How does a small helical protein grip a surface where greasy side chains lie among charged ones and helices give way to loops? It has to cover the hydrocarbon without crowding it, while leaving polar groups a partner or access to water. Here that surface belongs to the DMAP1-binding domain of human N-acetylglucosamine-1-phosphotransferase subunit gamma.

The target sequence is: VYPTLPEALQRQWDQVEQDLADELITPQGHEKLLRTLFEDAGYLKTPEENEPTQLEGGPDSLGFETLENCRKAHKELSKEIKRLKGLLTQHGIPYTRPTETSNL

The starting minibinder, 84 residues long, is: SSRRERRRIKLAVIRRLRRLRAEQRRAVARVLRQIRRALRNAEADPRVSERRVRIIKFNLLAIELFYEKADDKLTDVIEILEAQ

Predicted complex (target, then binder):
């Protein structure tokens, strides 16, 4: 019986997502942490850090390309959300609950 | 900034966040369909190792969790802004 790998990785992933939402990491840091998390767990080949997807053929290649596309989409989404949060902060409009901003 | 300006900015941000959330939901549906197909193909192919199947399963789970968390965070911000 295999261990429940998704649960452990789910908790680590949740923490990384929370850190991004709390602005404790940049969108670039978020992408790097997710890549490292999946590489350390053995779910990705370790060809290069921050390298574009260049794998070809096979199910591994498809999965890696799809995840890379997800990272790119997330990066663009994170940039826009950060811009919008900056606008809110600039105008004094709160966007977090007080208990969620305690780590500022 | 004035109260009028803050309200204008808040409403514009809510509209933009709702658009981003809708766009993300559509993109996720396309991505998940692709990976689920790849998983079915890998499970049916005896030449594909157990490790490779596990990698595809992890990618599928990771993407599902990633977008679920992102959607929740977008929704939370939208709800906070709308409650003001």
């Amino acid at each position: 019986v295999y261990p429940t790998l998704p649960e452990a990785l789910q908790r680590q992933w949740d923490q990384v997502e929370q850190d991004l939402a709390d602005e404790l990491i940049t969108p670039q840091g978020h992408e790097k942490l997710l890549r490292t998390l999946f590489e350390d767990a053995g779910y990705l080949k370790t060809p290069e850090e921050n390298e574009p997807t260049q794998l070809e053929g096979g199910p591994d290649s498809l999965g890696f390309e799809t995840l890379e596309n997800c990272r790119k989409a997330h990066k663009e989404l994170s940039k826009e959300i950060k811009r919008l949060k900056g606008l809110l902060t600039q105008h004094g409009i709160p966007y977090t609950r007080p208990t969620e901003t305690s780590n500022l | 900034s004035s109260r009028r300006e803050r309200r204008r900015i808040k409403l514009a941000v809510i509209r933009r966040l709702r658009r981003l959330r809708a766009e993300q939901r559509r993109a996720v549906a396309r991505v998940l369909r692709q990976i689920r197909r790849a998983l079915r193909n890998a499970e049916a192919d005896p030449r594909v190792s157990e490790r490779r199947v596990r990698i595809i399963k992890f990618n599928l789970l990771a993407i599902e969790l990633f977008y679920e968390k992102a959607d929740d965070k977008l929704t939370d911000v939208i709800e906070i802004l709308e409650a003001q």

Each mutant is ranked against the reference, meaning the best design so far. All structures and binding changes are a computational model's predictions, not laboratory observations.

Is there any binding penalty from V13M? Yes, a penalty is predicted, so the start remains the reference. Val13, in the binder's first helix, rests against target Leu84 and Leu88. Methionine reaches Leu87 too, but the binder shifts and its Ile9 loses that same leucine. The longer chain may disturb more packing than it adds.

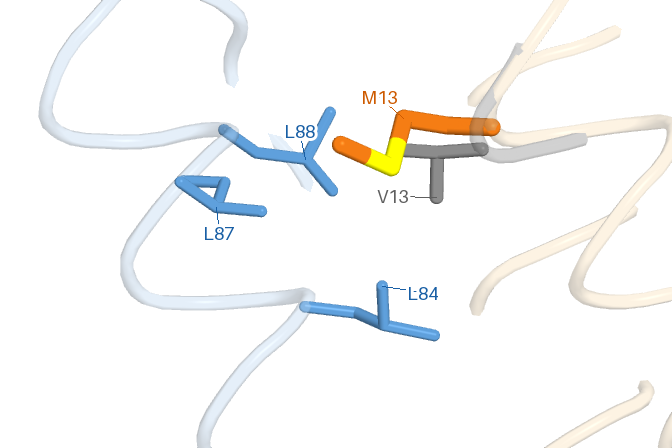
V13M beside target Leu84, Leu87 and Leu88, with the old side chain gray, the new one orange and target residues blue. The close-ups each come from a single predicted structure, whose polar contacts are dashed; the text counts only contacts that most of the models share.

Is R52S tolerated without loss of affinity? No, predicted affinity falls, and arginine stays. In the binder's second helix, Arg52 forms a salt bridge with target Asp60. Serine, short and uncharged, only grazes target Tyr2 in a shifted pose, suggesting that charge, reach or both are useful here.

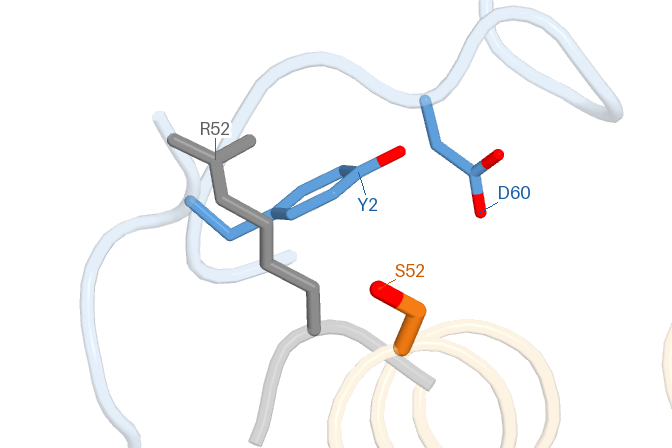
R52S with target Tyr2 and Asp60.

Would you keep the Q84L mutant or drop it? Drop it; modelled binding suffers. The binder's last residue, Gln84, hydrogen-bonds to the backbone of target Pro94. Leucine still touches the proline, but its side chain cannot make that bond. The pose also moves, separating binder Asp76 from its salt-bridge partner, target Arg97, so either loss could contribute.

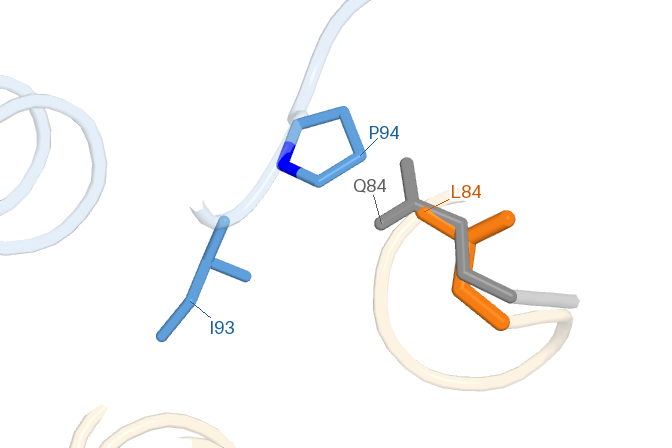
Q84L with target Ile93 and Pro94.

Does I56V cost any binding? No, it brings a slight predicted bonus and joins the reference. This second-helix position trades target Pro59 for Leu62, while binder Ile55 gains target Leu62 and Phe64, and binder Asn59 hydrogen-bonds to the Leu62 backbone. A closer fit along this stretch may offset the loss of binder Arg52's salt bridge.

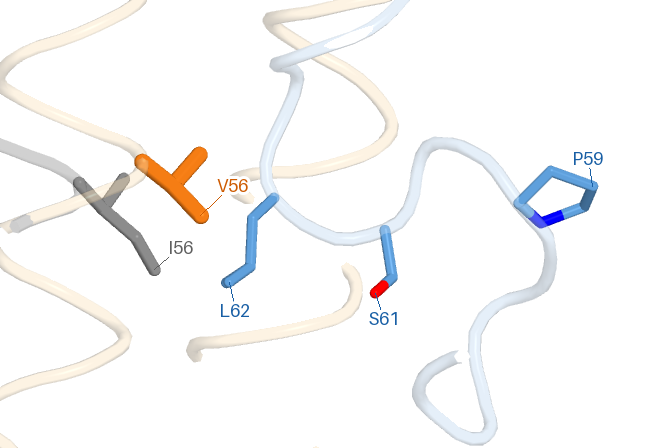
I56V with target Pro59, Ser61 and Leu62.

Is I9V tolerated? Yes, and computed affinity even improves, so it is carried forward. On the first helix, valine meets the same target residues as isoleucine: Leu87, His91 and Ile93. The smaller side chain may sit more comfortably, but the contacts do not explain the gain.

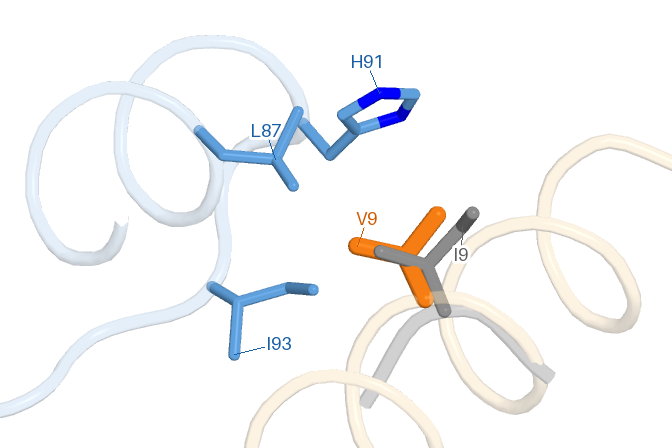
I9V with target Leu87, His91 and Ile93.

Would you keep E5Q together with N59S? Either way; predicted binding hardly moves, and the reference stands. Binder position 5, in the first helix, lies against target His91 with or without its charge. In the second helix, Ser59 touches target Gly63 where asparagine met Phe64 and Leu67. The pose shifts, and the changes could be individually neutral or cancel out.

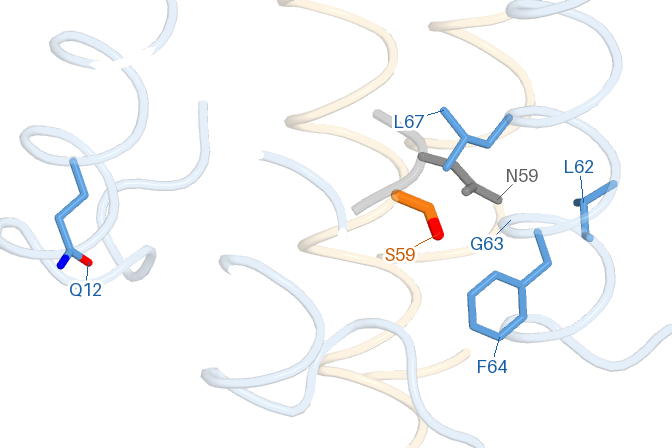
N59S with target Leu62, Gly63, Phe64 and Leu67.

Any penalty from combining R16N and R52K? Yes, a large one is predicted, and the pair is dropped. On the first helix, Asn16 keeps target Leu84 but forfeits arginine's salt bridge to Glu80. With the binder repositioned, its Lys52 pairs with target Glu56, hydrogen-bonds to Thr53 and touches Leu62, whereas arginine in this reference again pairs with Asp60. The lost Glu80 bridge is a plausible cause, though this mutant alone cannot separate the changes.

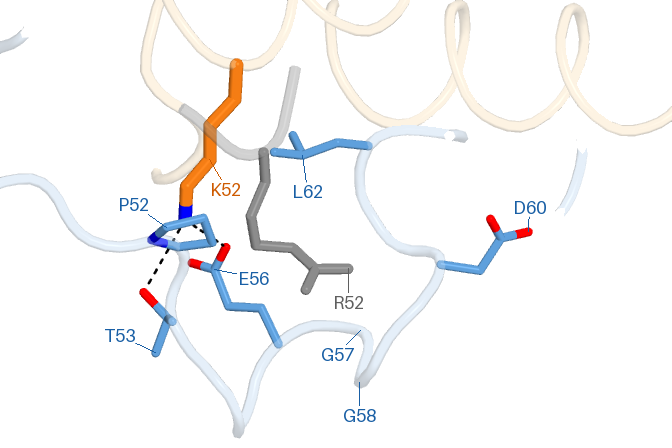
R52K with target Thr53, Glu56, Asp60 and Leu62.

Can the binder take V56A, K69V and A70Y without losing affinity? No, modelled affinity drops, and none is retained. All lie in the second helix. Ala56 lets go of target Leu62. In the altered pose, Val69 reaches target Asn50, Glu51 and Pro52, where lysine had no stable partner, and Tyr70 leans on target His74 and Ile81, where alanine only brushed the surface. New contacts evidently need not add up to a better design.

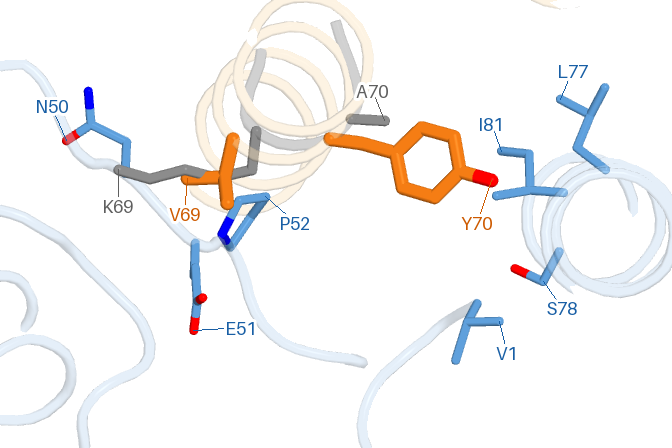
K69V and A70Y with target Asn50, Glu51, Pro52 and Ile81.

Is R52K worth keeping on its own? It makes little difference to predicted binding, so arginine remains. The pose shifts, and lysine lies along target Leu55 and Leu62 with no bridge to Asp60. That bridge thus looks dispensable, and a long, positive side chain may be what serine failed to supply. The result also points to R16N as the main liability in the earlier pair.

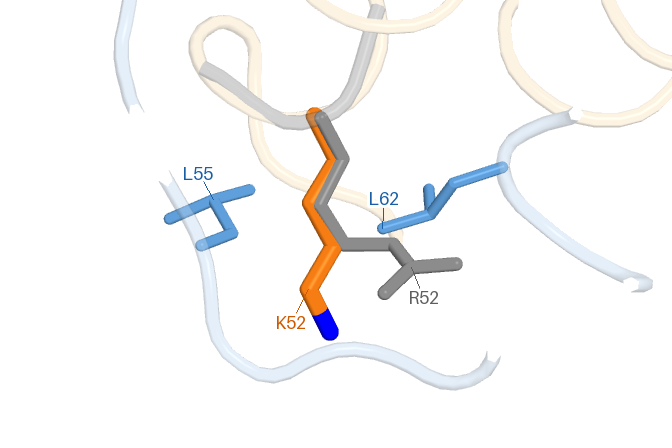
R52K with target Leu55 and Leu62.

Do A38I and D72R carry a binding penalty? None; the prediction is a bonus, and both enter the reference. Ala38 in the binder's first helix scarcely reaches target Leu62, whereas isoleucine covers Asp60, Ser61 and Leu62 as the pose adjusts. Second-helix position 72 has no lasting target contact before or after. Better loop packing is an appealing explanation, but the charge reversal could also contribute.

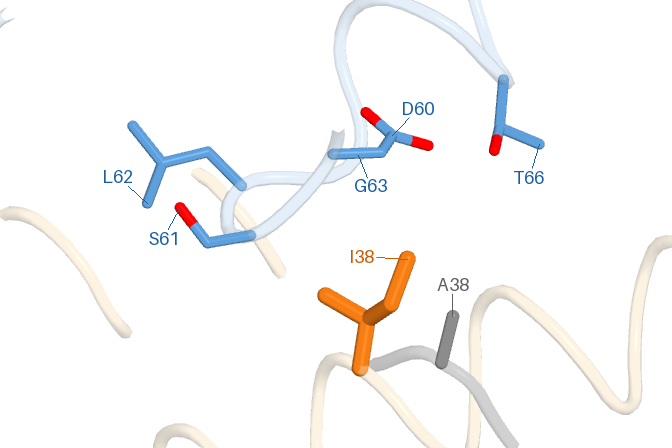
A38I with target Asp60, Ser61 and Leu62.

Are I55Q and V56I tolerated together? Yes, with computed affinity about unchanged, which leaves the reference as it is. These second-helix neighbours keep their target partners, Phe64 for position 55 and Leu62 for position 56. Glutamine's methylene groups may stand in for some of isoleucine's greasy surface.

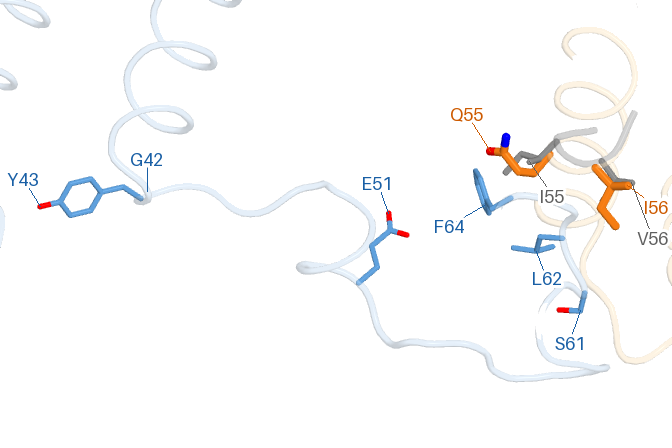
I55Q and V56I with target Leu62 and Phe64.

Should L17S stay or go? It goes, because binding is expected to suffer. Leu17 in the binder's first helix nestles against target Leu84, which serine hardly reaches. A small hydroxyl-bearing side chain probably covers this hydrophobic spot poorly, and binder Ile38 also loses target Asp60 and Ser61.

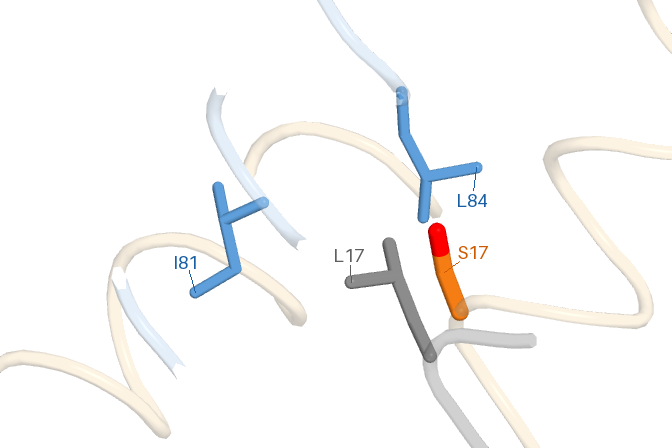
L17S with target Ile81 and Leu84.

Is there a price for L74Y? Yes, a steep one in predicted binding, so leucine stays. From the second helix, binder Leu74 contacts both Leu77 and Ile81 of the target. Tyrosine keeps only Ile81, and binder Leu20 loses target Leu77 as well. The rigid ring and polar tip likely fit badly among these aliphatic side chains.

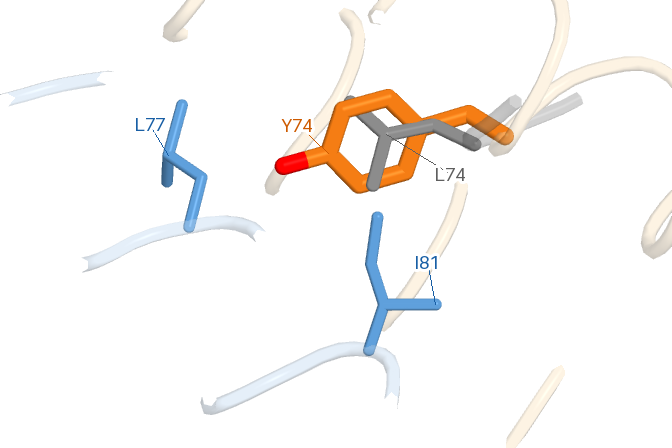
L74Y with target Leu77 and Ile81.

Does affinity hold up under R52I, R54V and I63Y? No, it falls sharply in the model, and this second-helix trio is set aside. As the pose moves, position 52 exchanges a salt bridge with target Glu51 and contact with Leu62 for Phe38 and Leu44. Position 54 goes from skimming target Tyr43 to touching Pro3. Tyr63 keeps target Leu67 and Cys70, swaps Thr66 for Arg71 and adds hydrogen bonds to the target backbone. Lost charge or added bulk could be responsible, but no change is isolated.

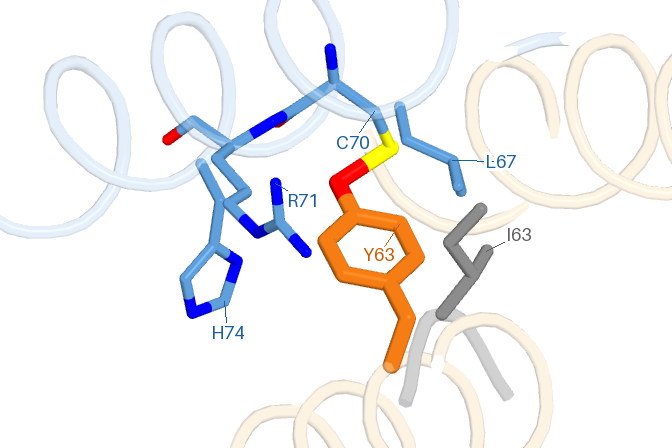
I63Y with target Leu67, Cys70, Arg71 and His74.

Would you keep or drop the mutant with V56I, Y67A and K69N? Keep it; predicted binding improves, and all three second-helix changes pass into the reference. Ile56 still meets target Leu62, while Ala67 gives up tyrosine's contact with target Cys70. Position 69 leaves target Glu17, and asparagine hydrogen-bonds to the backbone of Glu23 and Leu24 while resting on Leu24, Ile25 and Thr26. An amide suits exposed loop backbone, and removing the ring may permit the accompanying shift in pose, though the credit belongs to the set.

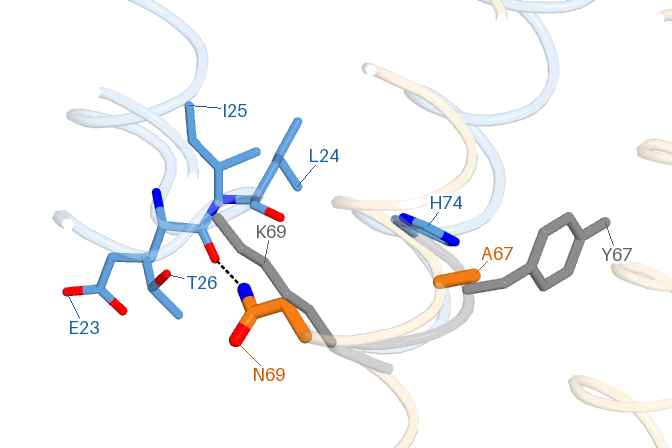
K69N and Y67A with target Glu23, Leu24, Ile25, Thr26 and His74.

Which design ranks highest overall? This last mutant does, with a confidently modelled interface and predicted binding far better than the start's. It carries I9V, A38I, Y67A, K69N and D72R, with position 56 back at isoleucine.

Its sequence is: SSRRERRRVKLAVIRRLRRLRAEQRRAVARVLRQIRRILRNAEADPRVSERRVRIIKFNLLAIELFAENADRKLTDVIEILEAQ

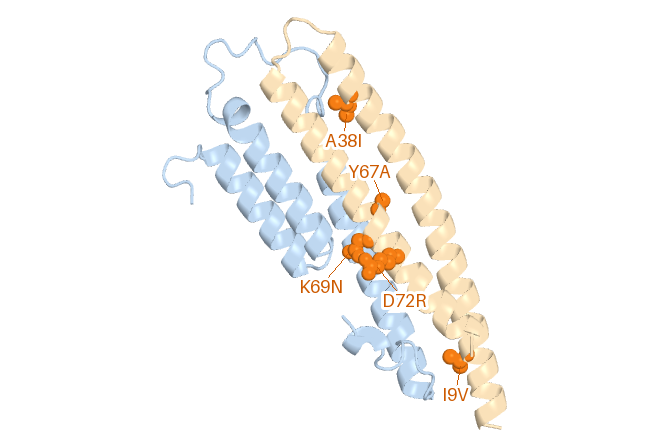
The whole final complex, with the target pale blue, the binder pale orange and side chains that differ from the start as orange spheres.

What, then, does this target want from a binder? The predictions favor aliphatic side chains of well-matched size along the target helix from Leu77 to His91: valine at binder positions 9 and 13, and leucine at 17 and 74. They favor polar partners alongside, with binder Arg16 facing target Glu80 and binder Gln84 bonding to the backbone of target Pro94.

Around target Ser61 to Cys70, the best model uses binder Ile38, Ile55, Ile56, Ile63 and Phe66 for packing, while binder Asn69 holds the target loop at Glu23 and Leu24. Position 56 accepts valine or isoleucine, and position 52 arginine or lysine. The binder's Ile38, Ala67, Asn69 and Arg72 are supported only as parts of combinations.

The predictions argue against extra bulk at binder position 13, tyrosine at 74, serine at 17 or 52, and giving up the polar links at 16 and 84. They favor a close fit across the whole interface over a side chain that simply touches more of the target.